Engineer: The surface our nanobody covers is a stretch of strand, with neighbouring loops and helix, on the molybdate transport system regulatory protein.

The target sequence is: MTKSPNDQPRADAPAPAQAQKPARPDVRFRMRIIQDGTIALGPGKVSLLEAVREHGSISAAARSLNMSYRRAWLLMDELNRALASPATVSEHGGQSGGGSMLTPVGEEIVRLYRSIEARAAAVCEAEIEALVKLVKT

The starting nanobody is: QWQLVESGGGLVQAGGSLRLSCTASGFTGTIVGRGWYRQTAGNEREWVAFIYSNGLILYADSVKGRFTISRDNAKNTVYLQMNSLKPEDTAVYYCAAVVYEGGGGYRYWGQGTPVTVSS

A model of the two together, with the target as the first chain:
């Protein structure tokens, strides 16, 4: 990553107020379950599951996440191999390239992961705000 | 060649019970999970309860505490005991199997078993 052609913000960017700028940093939890040095489950794999649920195929899910098909396929394969039962399946008898669907395991992974994030954010709101105030604005 | 043979549906009054069964045969791959989905008119199938070969059991929130899934491996059969039935449990119940075959995991469907819960 070299410095991109600087968008010369100096010429066409009024200084004041950038004003409705979001003053607060964006806070994101990135929980990972690690087994044997490998990430069995993390935010990327959960987002991929949600995208497959929404779009019905790995290729459409990959496009929605601005991710190559090969990367999406490898993440899904890695996730399914790390689980005792697969999080996604294809329908038997589908036309070539048949769709992908979440199993109940896949649905439960998404539910639990997002519930943990929401609960952590709610319980730790004061600490998060304190950390945010330490970030340069 | 593969079959998922379902039975046990019917009409029942609210508060009553039904027991569904699903017998699997003829699969060349390894069945790693079996259970039920249900479908009401105009809606997509939603999962209800699943039992996996490693012993994991999952229930949808809407049926927890009322439905119990179990298996009899000698008969290659899974059962769904549905207690305290409500009119909103009215649906066609589909047995489903998750099977590992060469090339990946696949989901197979039974023919569906109607369940009607009258008020």
């Amino acid at each position: 990553m070299t410095k991109s052609p600087n968008d010369q913000p100096r010429a066409d960017a009024p200084a004041p107020a950038q004003a409705q700028k979001p003053a607060r940093p964006d806070v994101r939890f990135r929980m990972r379950i690690i087994q044997d040095g490998t990430i069995a489950l993390g935010p990327g794999k959960v987002s991929l599951l949600e995208a497959v649920r929404e779009h019905g195929s790995i290729s459409a899910a990959a496009r929605s996440l601005n991710m190559s098909y090969r990367r999406a396929w490898l993440l899904m394969d890695e996730l399914n191999r790390a689980l005792a039962s697969p999080a996604t399946v294809s329908e038997h008898g589908g036309q070539s390239g048949g769709g992908s669907m979440l199993t109940p395991v896949g649905e439960e992974i998404v539910r639990l992961y997002r519930s943990i994030e929401a609960r952590a954010a709610a319980v730790c709101e004061a600490e998060i705000e304190a950390l945010v105030k330490l970030v340069k604005t | 060649q593969w079959q998922l043979v379902e039975s046990g549906g019917g009409l029942v009054q609210a508060g009553g019970s039904l027991r569904l069964s699903c017998t699997a045969s003829g699969f060349t791959g390894t069945i790693v999970g079996r259970g039920w989905y249900r479908q009401t008119a105009g809606n997509e199938r939603e999962w209800v309860a699943f039992i996996y070969s490693n012993g994991l059991i999952l229930y949808a929130d809407s049926v927890k505490g009322r439905f119990t899934i179990s298996r009899d491996n000698a008969k290659n059969t899974v059962y769904l005991q549905m207690n305290s039935l409500k009119p909103e449990d009215t649906a066609v119940y589909y047995c489903a199997a998750v099977v590992y075959e060469g090339g990946g995991g696949y989901r197979y469907w039974g023919q569906g078993t109607p369940v009607t819960v009258s008020s």

How are its mutants judged?

Analyst: Each is compared with the incumbent, the best design so far. Structures and outcomes alike are computed, so every verdict reflects a predicted interface score rather than a measured affinity. Numbering runs sequentially along each chain, without an antibody scheme, and every swap is in the binder.

Engineer: What does p.Gly105Phe do in CDR3?

Analyst: It is predicted to boost binding and becomes the incumbent. Glycine offers only a backbone hydrogen bond to target Ser90. Phenylalanine keeps that bond and rests against target Pro86 and Val89. Nearby contacts shift, but covering this nonpolar patch probably explains the gain.

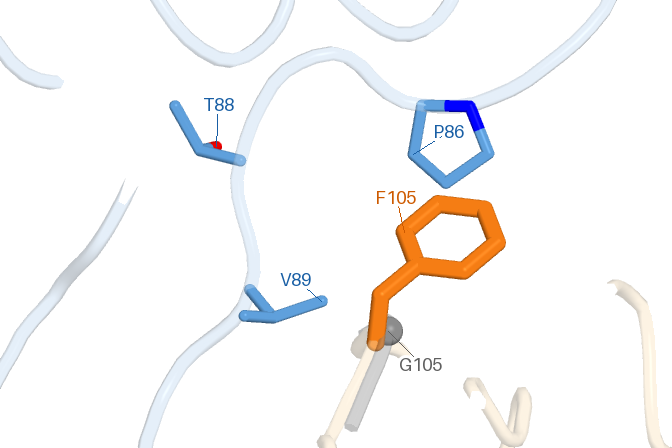
The p.Gly105Phe swap, with the old residue gray, the new orange, and target Pro86, Thr88 and Val89 blue. Dashes in these pictures mark polar contacts in a single prediction; the text goes by what most predictions agree on, which may be fewer bonds.

Engineer: And p.Tyr108Gln, further along that loop?

Analyst: This mutant scores below the incumbent. Tyrosine both lies against target His92 and hydrogen-bonds to it, whereas glutamine hardly reaches it. A flexible amide seems a poor substitute for the ring.

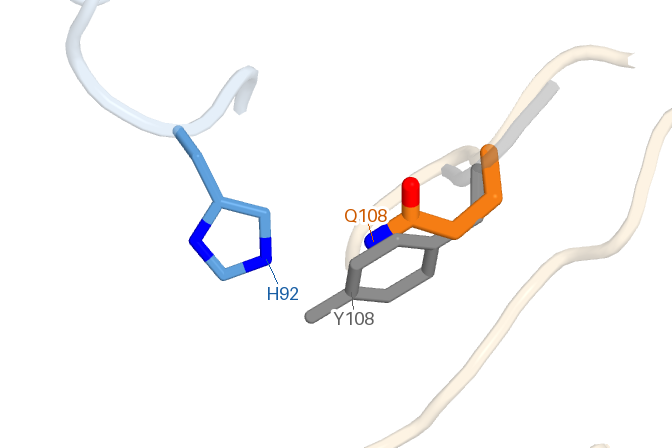
The p.Tyr108Gln swap beside target His92.

Engineer: How does p.Val98Ile fare, also in CDR3?

Analyst: It is superior by the score and is carried forward with Phe105. Valine touches target Val89, while isoleucine, one carbon larger, also reaches target Thr103, apparently filling the space between them.

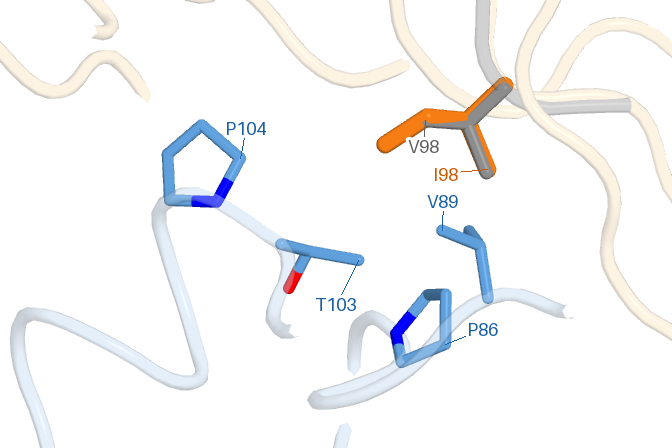
The p.Val98Ile swap with target Pro86, Val89, Thr103 and Pro104.

Engineer: What about p.Leu56Ile, p.Ile98Met and p.Arg107Lys together?

Analyst: Predicted binding is far weaker. In the incumbent, CDR2's Leu56 grazes the target, Ile98 spans target Val89 and Thr103, and Arg107 lies against target Val89 and Met101. The mutant cannot be placed reliably, so there are no new contacts to show which of these conservative-looking swaps is responsible.

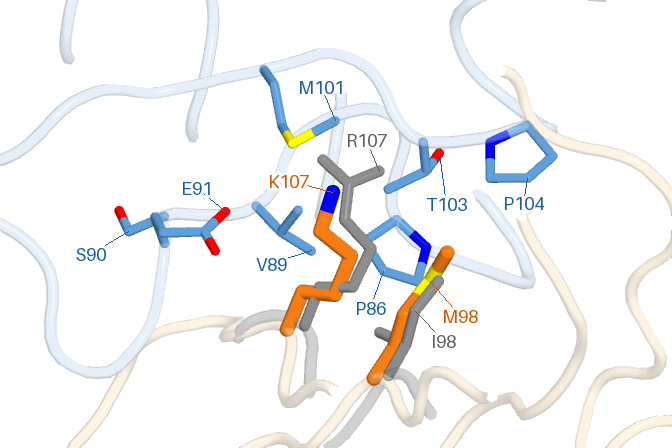
The p.Arg107Lys and p.Ile98Met swaps with target Val89, Met101 and Thr103.

Engineer: And p.Val32Met in CDR1, with p.Ile98Thr and p.Phe105Met?

Analyst: That mutant scores far below the incumbent. Met105 preserves phenylalanine's contacts, but Met32 loses valine's hold on target Pro86, and Thr98 only brushes target Pro86 and Val89, losing Thr103. Poorer packing here may outweigh new framework contacts with target Glu91 and Met101, though no swap is isolated.

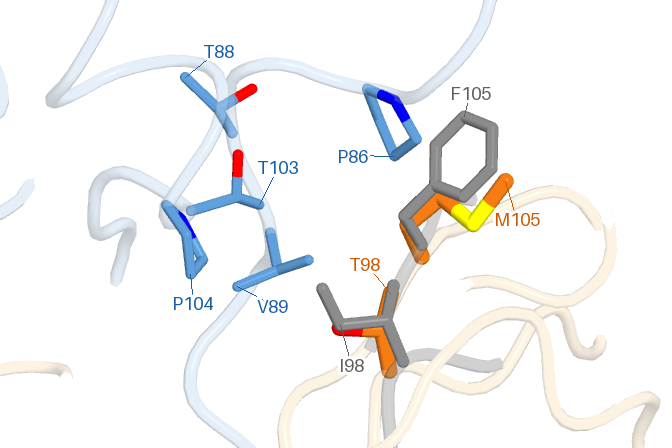
The p.Phe105Met and p.Ile98Thr swaps with target Pro86, Val89 and Thr103.

Engineer: What happens with p.Ile98Glu?

Analyst: It is predicted to be neutral, so isoleucine stays. Glutamate meets the same target residues, Val89 and Thr103, presumably through its hydrocarbon stem. Reaching both may matter more than being wholly nonpolar.

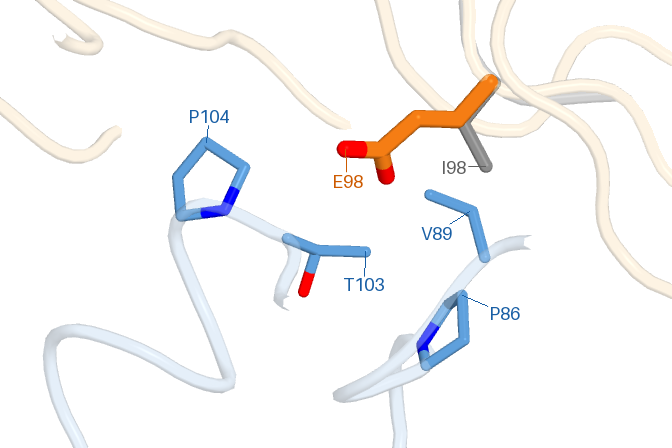
The p.Ile98Glu swap near target Val89 and Thr103.

Engineer: How about p.Tyr106Val in CDR3?

Analyst: It scores level with the incumbent and is not kept. Tyrosine leans on target Ser90, and valine on target His92 instead. The binder's Trp2 also gains contact with that histidine, and its Tyr37 with target Pro104, possibly compensating for the missing ring.

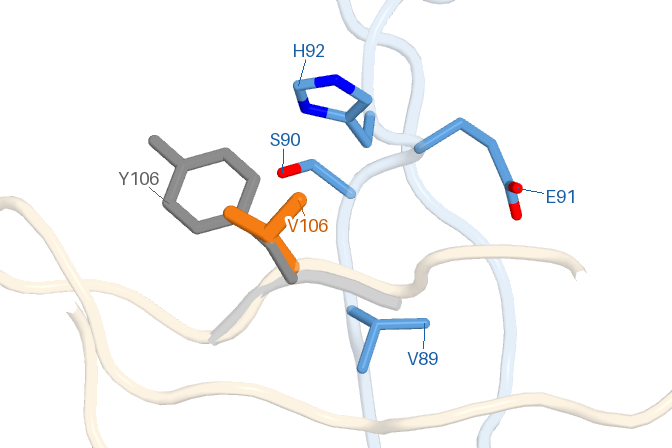
The p.Tyr106Val swap alongside target Ser90 and His92.

Engineer: What comes of p.Leu56Ser, p.Ile98Val and p.Phe105Gly?

Analyst: Together they are predicted to diminish binding sharply. Gly105 keeps its backbone bond but has no side chain to cover target Pro86 and Val89, and Val98 misses target Thr103. Ser56 makes no lasting contact, and binder Asn54 loses hydrogen bonds to target Ala84 and Ser85. Undoing both earlier gains probably explains much of the drop.

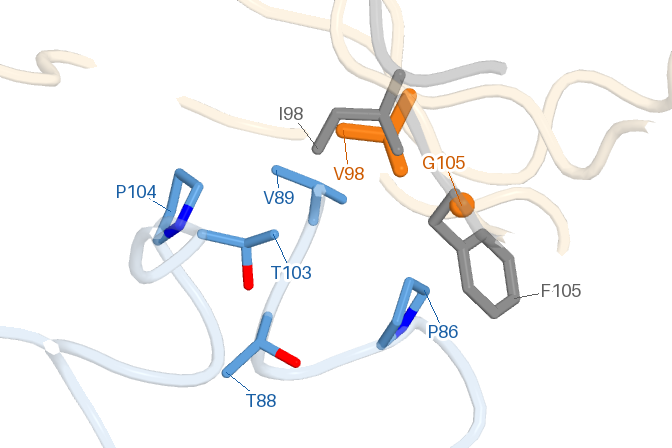
The p.Ile98Val and p.Phe105Gly swaps with target Pro86, Val89 and Thr103.

Engineer: And p.Leu58Tyr in CDR2?

Analyst: It is far inferior by the score. Leucine nestles against target Pro104, Val105 and Glu108, while the tyrosine mutant yields no trustworthy arrangement of the complex. The larger ring may not fit against that helix, though this is an inference.

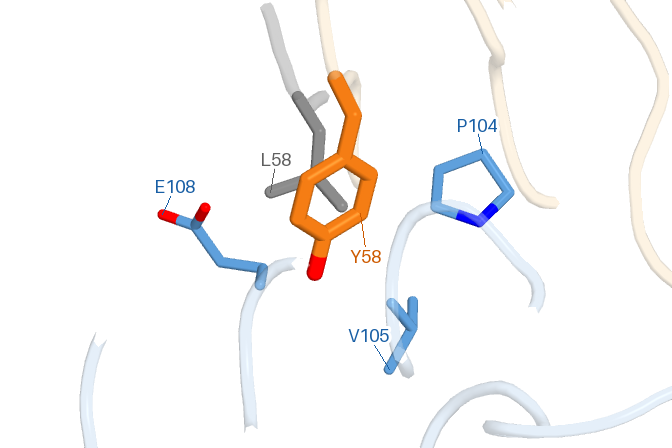
The p.Leu58Tyr swap facing target Pro104, Val105 and Glu108.

Engineer: What does p.Ile98Leu do?

Analyst: It is predicted to be deleterious. Leucine retains target Thr103 but loses target Val89, and a new hydrogen bond from binder Tyr52 to the target's Val105 backbone does not make up the difference. Moving the branch point seems to cost the double contact that isoleucine and glutamate share.

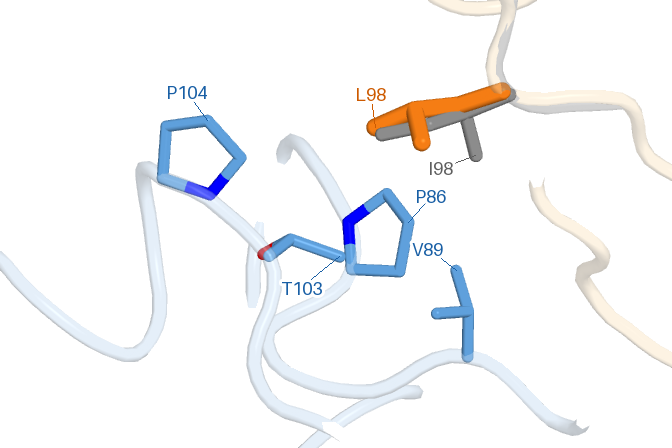
The p.Ile98Leu swap near target Val89 and Thr103.

Engineer: How do p.Tyr52Ser, p.Phe105Thr and p.Arg107Thr fare together?

Analyst: Predicted binding is weaker. In CDR2, Ser52 loses tyrosine's contact with target Val105 and only skims target Ser85. Thr105 gives up target Pro86, while Thr107 loses target Met101 and scarcely meets Val89. Every side chain shrinks, so reduced packing is a plausible shared cause.

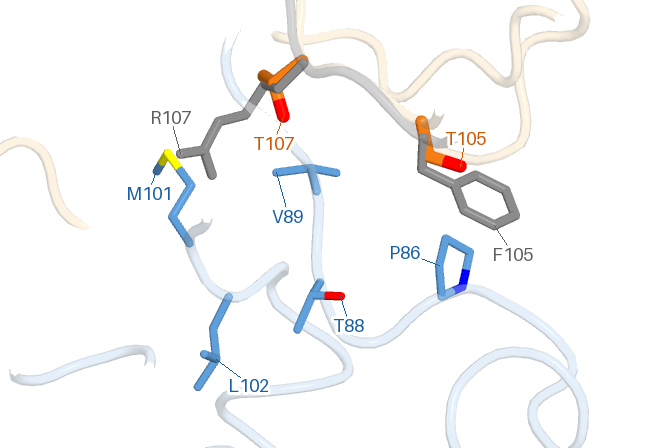
The p.Phe105Thr and p.Arg107Thr swaps with target Pro86, Val89 and Met101.

Engineer: What about p.Val32Asn, p.Phe105Asp and p.Arg107Ile?

Analyst: This mutant scores above the incumbent and replaces it. Asp105 gives up target Val89, keeps Pro86 and the Ser90 backbone bond, and forms a salt bridge with target Arg81, which binder Tyr100 now touches too. Ile107 leaves target Met101 but holds Val89 and adds a backbone bond to Ser90. Asn32 has less contact with target Pro86 than valine does, and binder Asn54 loses its hydrogen bonds to the target. Charge pairing and a strand-favoring isoleucine could both help, but the credit belongs to the combination.

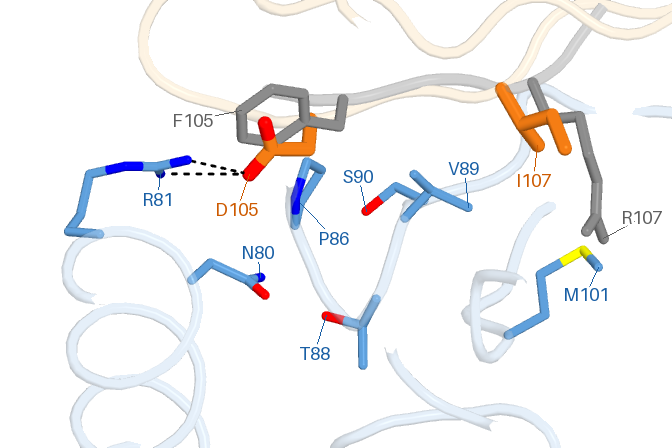
The p.Phe105Asp and p.Arg107Ile swaps with target Arg81, Pro86, Val89 and Ser90.

Engineer: And p.Tyr52Leu?

Analyst: Predicted binding is essentially unchanged, and tyrosine stays. Leucine covers the same target residues, Ser85 and Val105, while binder Asn32 gains hydrogen bonds to that serine. An aromatic ring appears optional here.

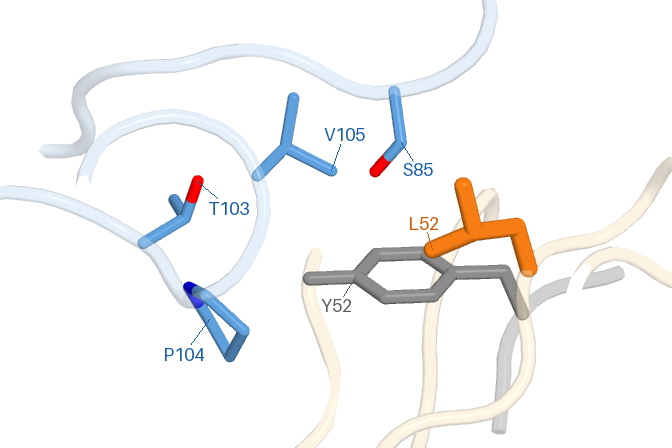
The p.Tyr52Leu swap beside target Ser85 and Val105.

Engineer: What happens with p.Asn32Leu, p.Glu101Pro and p.Tyr106Asn?

Analyst: The mutant is inferior by the score. Leu32 settles against target Pro86, and Pro101 loses a faint contact with target His92. Asn106 trades tyrosine's packing against target Ser90 and His92 for Val89 and a backbone bond to Ser90. Binder Asp105 and Tyr100 both release target Arg81, and binder Lys64 nears the similarly charged target Arg111. Poorer electrostatics may contribute, but no single swap can be blamed.

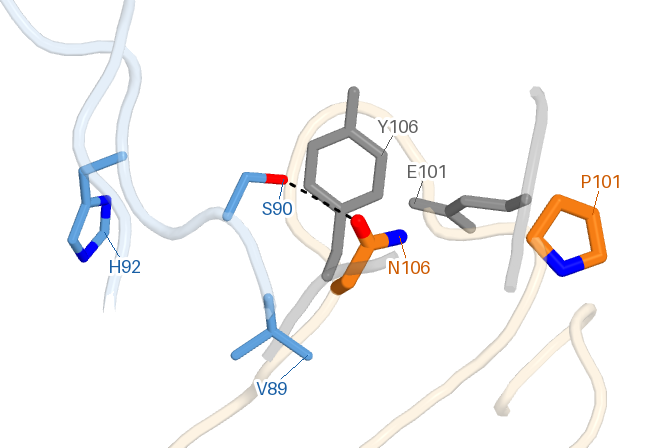
The p.Tyr106Asn and p.Glu101Pro swaps with target Val89, Ser90 and His92.

Engineer: How about p.Gly103Tyr in CDR3?

Analyst: It is predicted to be neutral and is not adopted. Glycine just grazes target Arg81, and tyrosine finds no consistent partner, so its ring probably faces solvent.

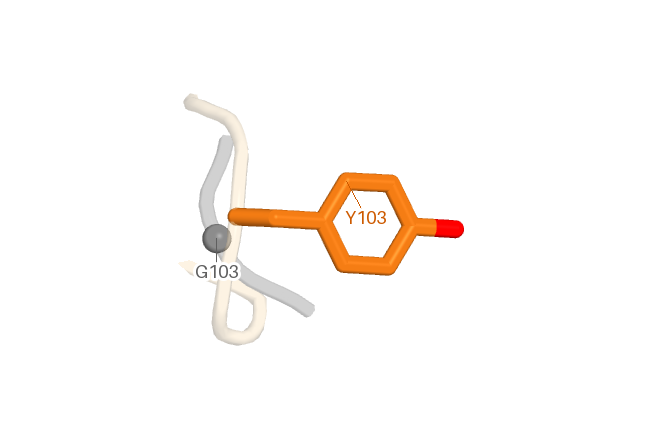
The p.Gly103Tyr swap, with no target residue close enough to draw.

Engineer: What does p.Tyr52Trp do?

Analyst: It scores about the same, leaving the incumbent in place. Tryptophan adds target Pro86 and Thr103 to tyrosine's partners, and binder Asn54 regains its hydrogen bonds. However, the contacts with target Arg81 disappear, including the salt bridge, so gains and losses may cancel.

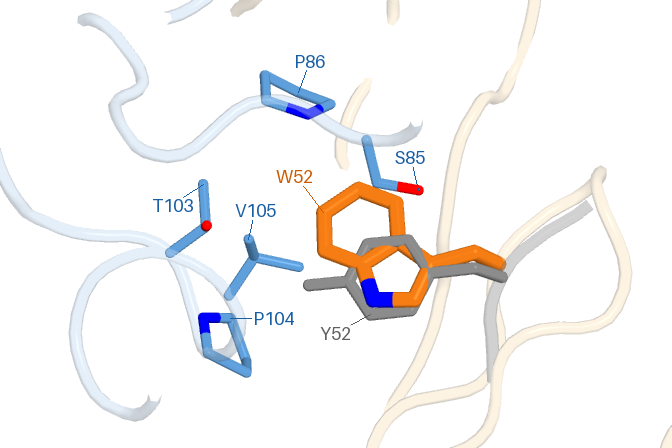
The p.Tyr52Trp swap with target Ser85, Pro86, Thr103 and Val105.

Engineer: Which design ranks highest overall?

Analyst: The one carrying p.Val32Asn, p.Val98Ile, p.Gly105Asp and p.Arg107Ile. It scores far above the start, and its interface is confidently predicted.

Its sequence is: QWQLVESGGGLVQAGGSLRLSCTASGFTGTINGRGWYRQTAGNEREWVAFIYSNGLILYADSVKGRFTISRDNAKNTVYLQMNSLKPEDTAVYYCAAIVYEGGGDYIYWGQGTPVTVSS

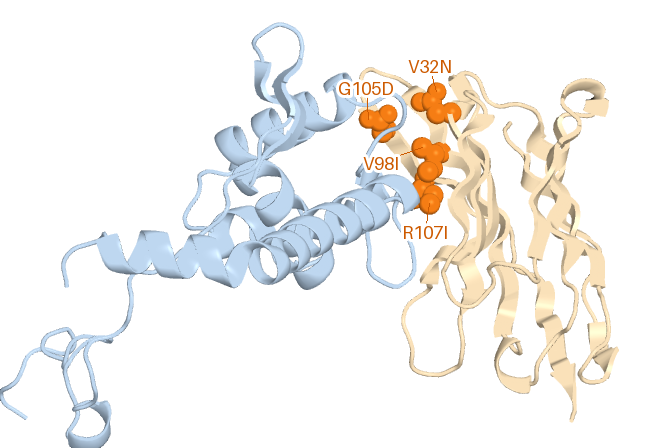
The whole final complex, with the target pale blue, the binder pale orange and side chains that differ from the start as orange spheres.

Engineer: So what does this target want from a binder?

Analyst: The predictions favor a CDR3 that bonds its backbone to target Ser90 while covering target Pro86 and Val89. Binder position 98 does best reaching both target Val89 and Thr103, as isoleucine and glutamate do. Position 105 benefits from a side chain: phenylalanine for packing or, alongside Asn32 and Ile107, aspartate facing target Arg81. Binder Tyr108 supplies a ring and a hydrogen bond for target His92, with framework Tyr37 and Trp109 covering target Met101.

Around target Pro104 and Val105, the modelled interface relies on binder Trp47, Phe50, Leu58 and a sizeable hydrophobic residue at 52, where tyrosine, leucine and tryptophan score alike. Binder positions 103 and 106 show some tolerance. The predictions disfavor tyrosine at 58, glutamine at 108, leucine or valine at 98, glycine at 105, and shrinking several packing side chains at once.